# Recognition of a cyclophilin-like domain by a helical minibinder

The target is a bacterial protein containing a cyclophilin-like domain, and the binder is a 94-residue miniprotein.

Target sequence: MNTRPLIALLLATLIGYLHVSQAEAETAKEHPMNITVQIDRQHFTLTLNDSPAARAFVNRLPLTLDMAELNGNEKYADLAEALPENPVRPGHLRAGDLMLYGDKTLVLFYSRFDSGYRYTPLGRVDNPVGLAHAVGNQSVRIHFAVK

Starting binder: DSAAGRELYAVFKAGQDELKRLLAEGKISEEQHEAGKDMLRPQQFKKKAEIDEVERERRRHGDSRRHRRRAEAIIPEFPLIVLSIIPYILSLPQ

Predicted starting complex, target first:
Amino acid sequence: MNTRPLIALLLATLIGYLHVSQAEAETAKEHPMNITVQIDRQHFTLTLNDSPAARAFVNRLPLTLDMAELNGNEKYADLAEALPENPVRPGHLRAGDLMLYGDKTLVLFYSRFDSGYRYTPLGRVDNPVGLAHAVGNQSVRIHFAVK
Amino acid sequence: DSAAGRELYAVFKAGQDELKRLLAEGKISEEQHEAGKDMLRPQQFKKKAEIDEVERERRRHGDSRRHRRRAEAIIPEFPLIVLSIIPYILSLPQ
Repeated sequence: MNTRPLIALLLATLIGYLHVSQAEAETAKEHPMNITVQIDRQHFTLTLNDSPAARAFVNRLPLTLDMAELNGNEKYADLAEALPENPVRPGHLRAGDLMLYGDKTLVLFYSRFDSGYRYTPLGRVDNPVGLAHAVGNQSVRIHFAVK
Repeated sequence: DSAAGRELYAVFKAGQDELKRLLAEGKISEEQHEAGKDMLRPQQFKKKAEIDEVERERRRHGDSRRHRRRAEAIIPEFPLIVLSIIPYILSLPQ
């Protein structure tokens, strides 16, 4: 009796089981948390991911930050307390990306930026149209609140 | 003043690009490349905050000799920071 076909069948069954289990786990996850990003009189909806950093961030809302300009593409501010970080290298940042740099620097991108830096992703503004105009090119006060 | 901000960006971008070049040439490891970037980014944030403070004081209190001297002293610091980081990264053991 040739055991190679049996081993291949067992591996294929296991791979299939893992794919089904992964899909079920993803569908069983909590719904995305939406927050409001308010800049002056303009409001944007931002969808947080379900990372530990995003959950810790939402638990600190509402939060008002005076966010400084950097590079013509991002606003940043240090948080009062660190968030749990899990840095990745996104490569390409898009308008609306909300990121954590290090363990306490909140970064909101309002235009594209190709970056070799590591960030912990927190979420993304759903529709970033008008975001760059709303934040302007200097320091800006931004209010973050749970919808 | 956006002059200091433009220079900050240009110098730190050049530092980032130099680390990328050293990695591509095999002169530093991925870990050394990451360490260099982790040193550059916080310094860029820190210097941006210093530029903004100086510019705020100039707008608030006018363009005095003291404020002009502070503004002029910040820009030369940028290449010194980057040039301290690159050789340090190159000196690390593999």

The target's site combines strand residues, including Leu70, Glu74, Tyr76, Tyr101 and Thr105, with loops bearing Asn71, Arg89, Tyr117 and Arg118. It thus offers aromatic and aliphatic surfaces alongside both kinds of charge. The starting binder meets it mainly through helix 2, from Glu34 to Lys48, while helix 1 contributes Tyr9 and Gln16. All structures and changes in binding described here are computed, not measured.

## 1. Lys37Met + Arg41Lys

Predicted affinity rises with Lys37Met + Arg41Lys, and this mutant becomes the parent sequence. In helix 2, Met37 retains packing against target Gly116 and Tyr117, giving up a hydrogen bond to the Gly116 backbone but removing a positive charge near target Arg89. Lys41 preserves the salt bridge to target Glu74 and the packing against Tyr101 and Tyr117, though not the hydrogen bond to Tyr119. Binder Phe45 also loses its backbone hydrogen bond to target Tyr76. Relief of repulsion may outweigh these losses, but neither mutation is tested alone.

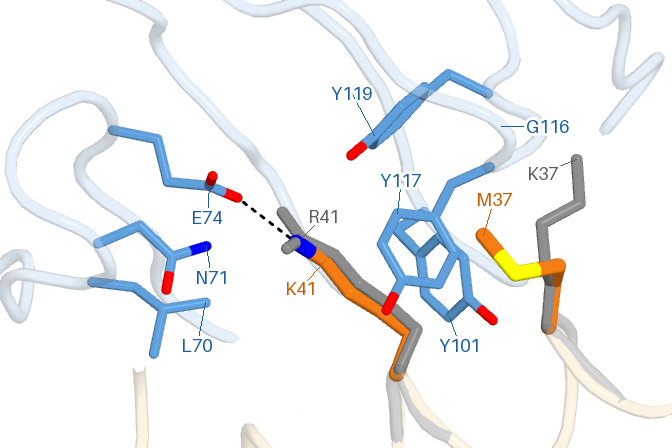
Lys37Met and Arg41Lys, with the old binder laid onto the new pose, old side chains gray, new ones orange and target residues, including Glu74, Tyr101 and Tyr117, blue. Only one of the repeated predictions is pictured each time, with dashes for its possible hydrogen bonds; the text goes by what most predictions agree on, which may be fewer bonds.

## 2. Lys46Gln

The Lys46Gln mutant is expected to bind about as well as the parent sequence, which is retained. Neither side chain makes a steady target contact from this helix 2 position, so its charge appears dispensable.

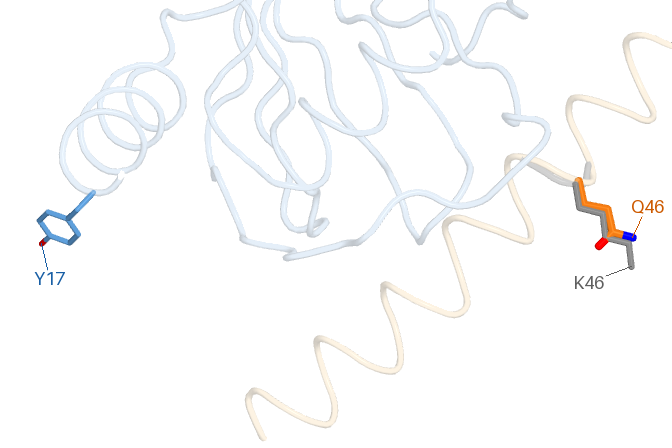
Lys46Gln with target Tyr17.

## 3. Lys41Trp + Lys46Ile

Computationally, Lys41Trp + Lys46Ile binds far less favorably than the parent sequence and is set aside. The mutant cannot be placed reliably on the target. Tryptophan cannot reproduce the salt bridge from Lys41 to target Glu74 and may crowd the neighboring tyrosines. That makes it a likelier cause than the change at noncontacting position 46, although the two are not separated.

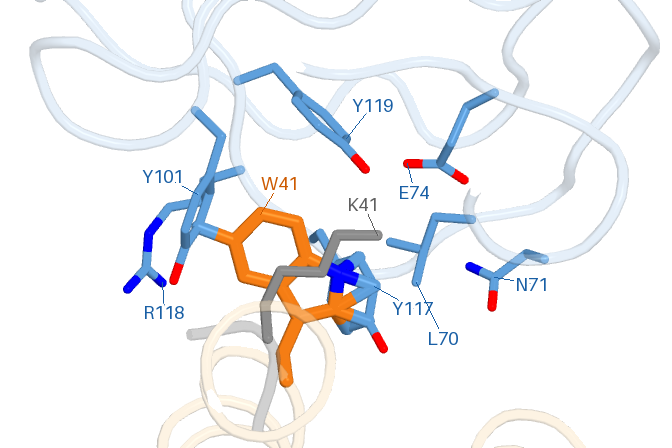
Lys41Trp with target Glu74, Tyr101 and Tyr117.

## 4. Tyr9Phe + Ile81Met

Tyr9Phe + Ile81Met is probably indistinguishable from the parent sequence in modelled binding and is not adopted. In helix 1, Phe9 rests against target Asn71 as tyrosine does, suggesting that the hydroxyl adds little. Position 81, in helix 3, has no lasting target contact before or after.

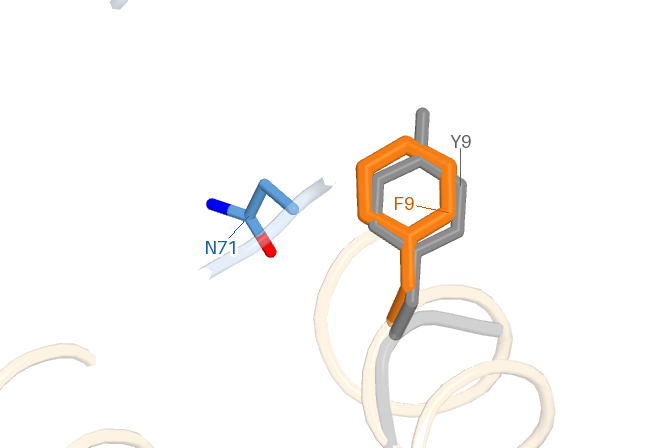
Tyr9Phe with target Asn71.

## 5. Phe45His

The Phe45His mutant is predicted to bind less strongly, so phenylalanine stays. From helix 2, Phe45 lies against target Leu70, Tyr76, Tyr101 and Thr105, whereas histidine retains only Tyr76. The smaller, more polar ring seems to cover this largely hydrophobic patch poorly, and a new hydrogen bond from binder Asp38 to target Tyr101 does not compensate.

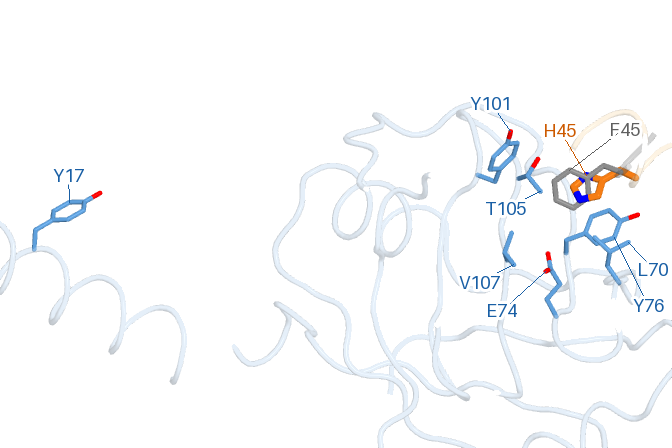
Phe45His with target Leu70, Tyr76, Tyr101 and Thr105.

## 6. Pro42Gln

The net result of Pro42Gln is improved predicted binding, and the mutation joins the parent sequence. Proline packs against target Tyr101, which glutamine only grazes. Binder Asp38 meanwhile exchanges its salt bridge with target Arg118 for a hydrogen bond to Tyr101. These contacts do not obviously explain the gain. Proline lacks a backbone amide hydrogen, so replacing it may let helix 2 adopt a more favorable geometry.

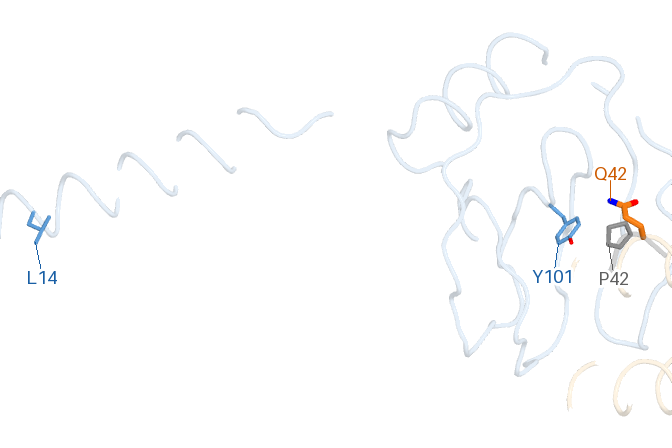
Pro42Gln with target Leu14 and Tyr101.

## 7. Glu34Asp + Lys41Arg

Predicted affinity falls sharply with Glu34Asp + Lys41Arg, and the pair is dropped. No dependable model of the complex emerges. In the parent sequence, Glu34 of helix 2 forms salt bridges with target Arg89 and Arg118, which the shorter aspartate may struggle to reach. Arg41 pairs with target Glu74 in the starting binder, so suspicion leans toward position 34, though arginine could fit differently in this background.

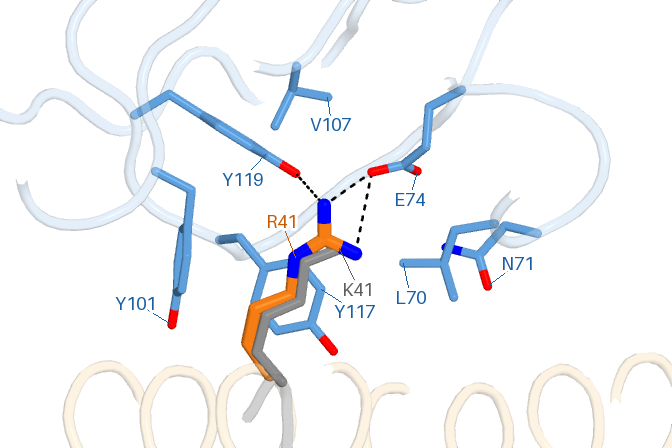
Lys41Arg with target Glu74, Tyr101, Tyr117 and Tyr119.

## 8. Tyr9Phe + Gln16Ala

The Tyr9Phe + Gln16Ala mutant is expected to bind better, and both helix 1 mutations are carried forward. Position 9 now contacts target Asn71 and Phe113 with either ring. Ala16 gives up glutamine's hydrogen bond and most of its packing with target Tyr117. Elsewhere, binder Glu30 replaces Glu34 as the partner of target Arg89, and binder Lys41 loses its salt bridge to target Glu74. The interface may be settling differently around the smaller residue. The neutral result of mutant 4 hints at a role for Ala16, but the changed background prevents firm attribution.

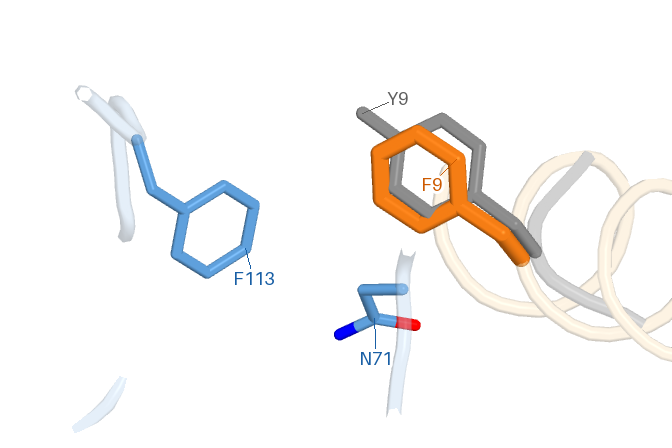
Tyr9Phe with target Asn71 and Phe113.

## 9. Ala16Val + Glu34Gln

In the calculation, Ala16Val + Glu34Gln binds much less favorably than the parent sequence and is discarded. Val16 restores packing against target Tyr117, and binder Lys41 regains target Glu74. Gln34 still lies against target Arg118, but a hydrogen bond replaces the salt bridge. Lost charge attraction is a plausible cause, although the bulk and lower helix propensity of valine may also count.

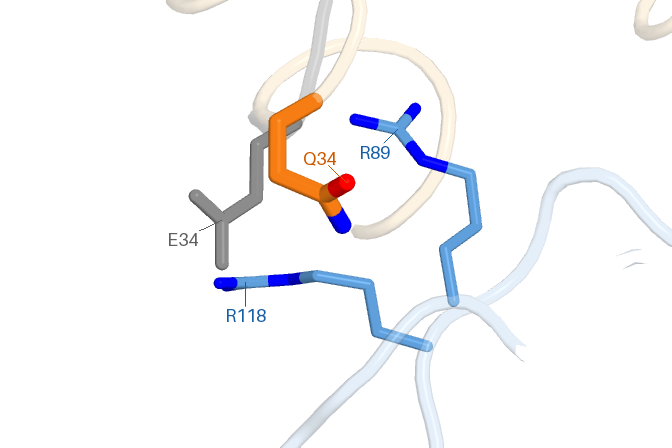
Glu34Gln with target Arg89 and Arg118.

## 10. Glu34Lys + Gln44Asn

Glu34Lys + Gln44Asn is modelled as a far looser binder and is not kept. Its placement is too uncertain to assign contacts. Lysine puts a positive charge where Glu34 pairs with target Arg118, inviting repulsion. Farther along helix 2, the shorter asparagine may not sustain the packing of Gln44 against target Leu70 or its hydrogen bond to Asn71. Either change could contribute.

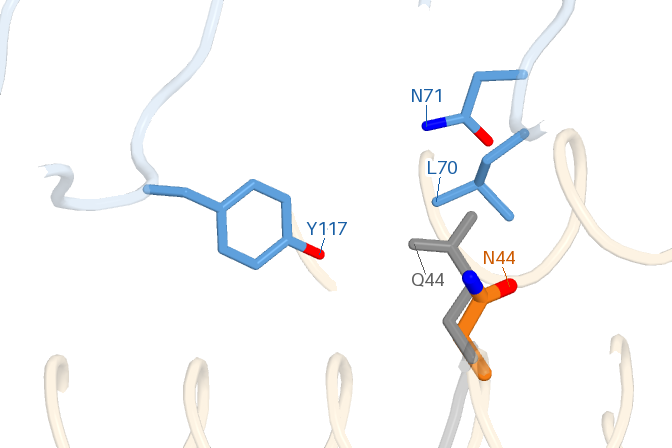
Gln44Asn, with the mutant laid onto the earlier design's pose, beside target Leu70, Asn71 and Tyr117.

## 11. Gln42Leu + Asp52Ala

The Gln42Leu + Asp52Ala mutant is predicted to bind much less strongly, leaving the parent sequence unchanged. Both original helix 2 residues are peripheral: Gln42 brushes target Tyr101, and Asp52 brushes target Ala68. Both replacements are nonpolar, but the mutant has no trustworthy bound structure, and such light contacts do not explain so large a loss.

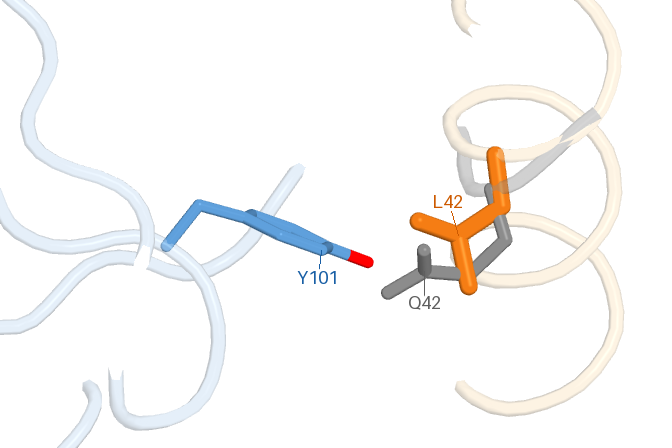
Gln42Leu, with the mutant laid onto the earlier design's pose, beside target Tyr101.

## 12. Arg65Glu

On balance, Arg65Glu leaves predicted binding about the same and is not adopted. Neither residue steadily engages the target from helix 3, which probably explains why even a charge reversal is tolerated.

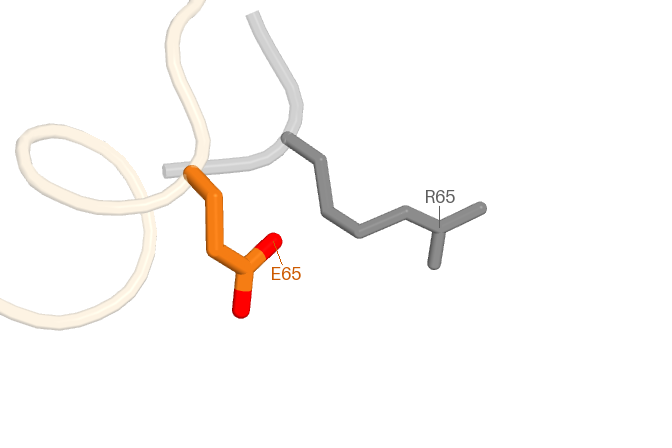
Arg65Glu, with no target residue close enough to be drawn.

## 13. Phe9Tyr + Phe45His

Predicted affinity drops steeply with Phe9Tyr + Phe45His, and neither mutation is retained. No reliable binding geometry is found. Phe9 normally contacts target Asn71 and Phe113, as tyrosine does in an earlier parent sequence. Histidine at 45 is already unfavorable alone in mutant 5, so poorer coverage of the hydrophobic patch is a reasonable inference, with a possible added cost from the hydroxyl at 9.

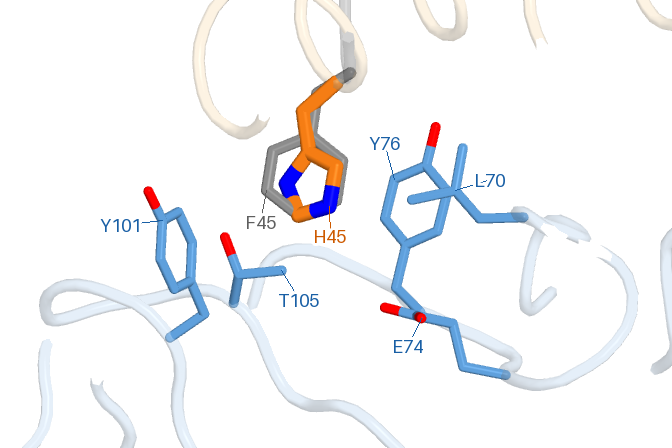
Phe45His with target Leu70, Glu74, Tyr76, Tyr101 and Thr105.

## 14. Phe45Tyr

The Phe45Tyr mutant is expected to bind about as well as the parent sequence, which keeps Phe45. Tyrosine preserves the packing against target Leu70, Tyr76, Tyr101 and Thr105 and adds a hydrogen bond to Glu74. That bond may only repay the cost of removing water from the hydroxyl and carboxylate.

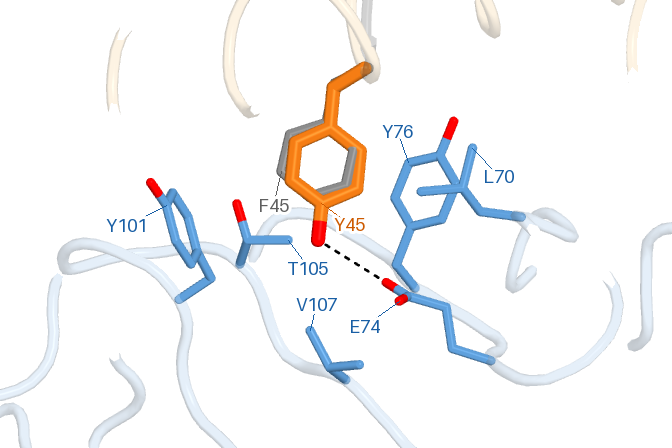
Phe45Tyr with target Leu70, Glu74, Tyr76 and Tyr101.

## 15. Phe9Trp

Computationally, Phe9Trp binds far less favorably than the parent sequence and is rejected. Tryptophan keeps the contact with target Asn71 but loses Phe113, while binder Lys41 recovers its salt bridge to target Glu74. The larger indole may be unable to sit where a single ring does, disturbing the fit of helix 1.

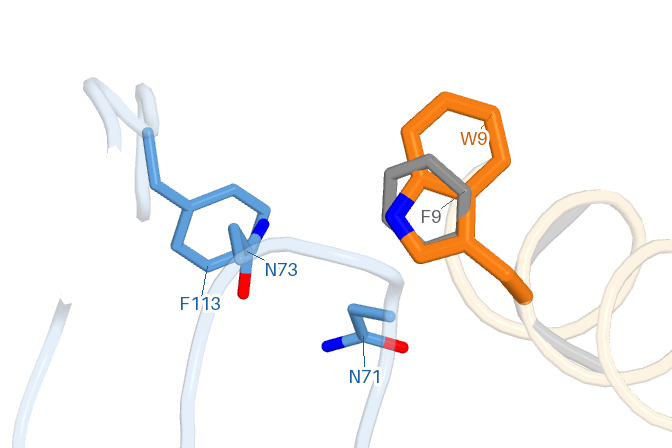
Phe9Trp with target Asn71, Asn73 and Phe113.

## 16. Phe45Met

The net result of Phe45Met is much poorer predicted binding, and the parent sequence stands. Methionine reaches target Tyr76 and Tyr101 but loses Leu70 and Thr105. Binder Lys41 gains a salt bridge to target Glu74 and a hydrogen bond to Tyr119, without offsetting the loss. A flexible hydrophobic chain appears to be a poor substitute for a broad, flat ring.

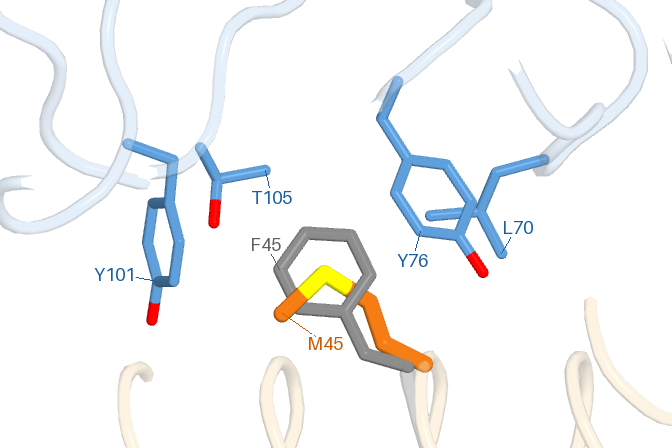
Phe45Met with target Leu70, Tyr76, Tyr101 and Thr105.

## What the target asks of a binder

The best design is mutant 8, which carries Tyr9Phe + Gln16Ala + Lys37Met + Arg41Lys + Pro42Gln and is predicted to bind far better than the starting binder.

Final binder: DSAAGRELFAVFKAGADELKRLLAEGKISEEQHEAGMDMLKQQQFKKKAEIDEVERERRRHGDSRRHRRRAEAIIPEFPLIVLSIIPYILSLPQ

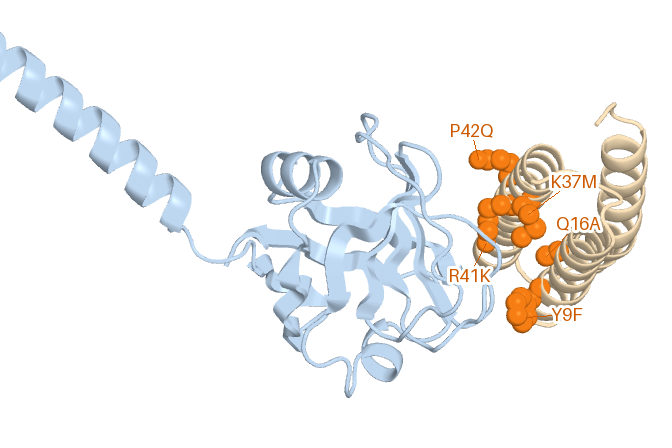
The final complex, with the target pale blue, the binder pale orange and side chains that differ from the start as orange spheres.

The predictions favor an interface carried by helix 2, with phenylalanine or tyrosine at binder position 45 covering target Leu70, Tyr76, Tyr101 and Thr105. They favor glutamates at 30 and 34, facing target Arg89 and Arg118, although position 30 is never varied and 34 never alone. Uncharged Met37 and slender Lys41 are favored as a pair against the target's tyrosines, and glutamine is preferred to proline at 42. Binder Asp38, Gln44 and Lys48 supply hydrogen bonds to target Tyr101, Asn71 and the Glu69 backbone, respectively. On helix 1, the favored combination is Phe9, against target Asn71 and Phe113, with a small alanine at 16.

The predictions disfavor histidine or methionine at 45 and tryptophan at 9. Paired mutations also caution against shortening, neutralizing or reversing the charge of Glu34, placing tryptophan at 41, or making both 42 and 52 nonpolar. An added polar contact is no guarantee of improvement: the salt bridge from binder Lys41 to target Glu74 returns in several mutants predicted to bind much more weakly.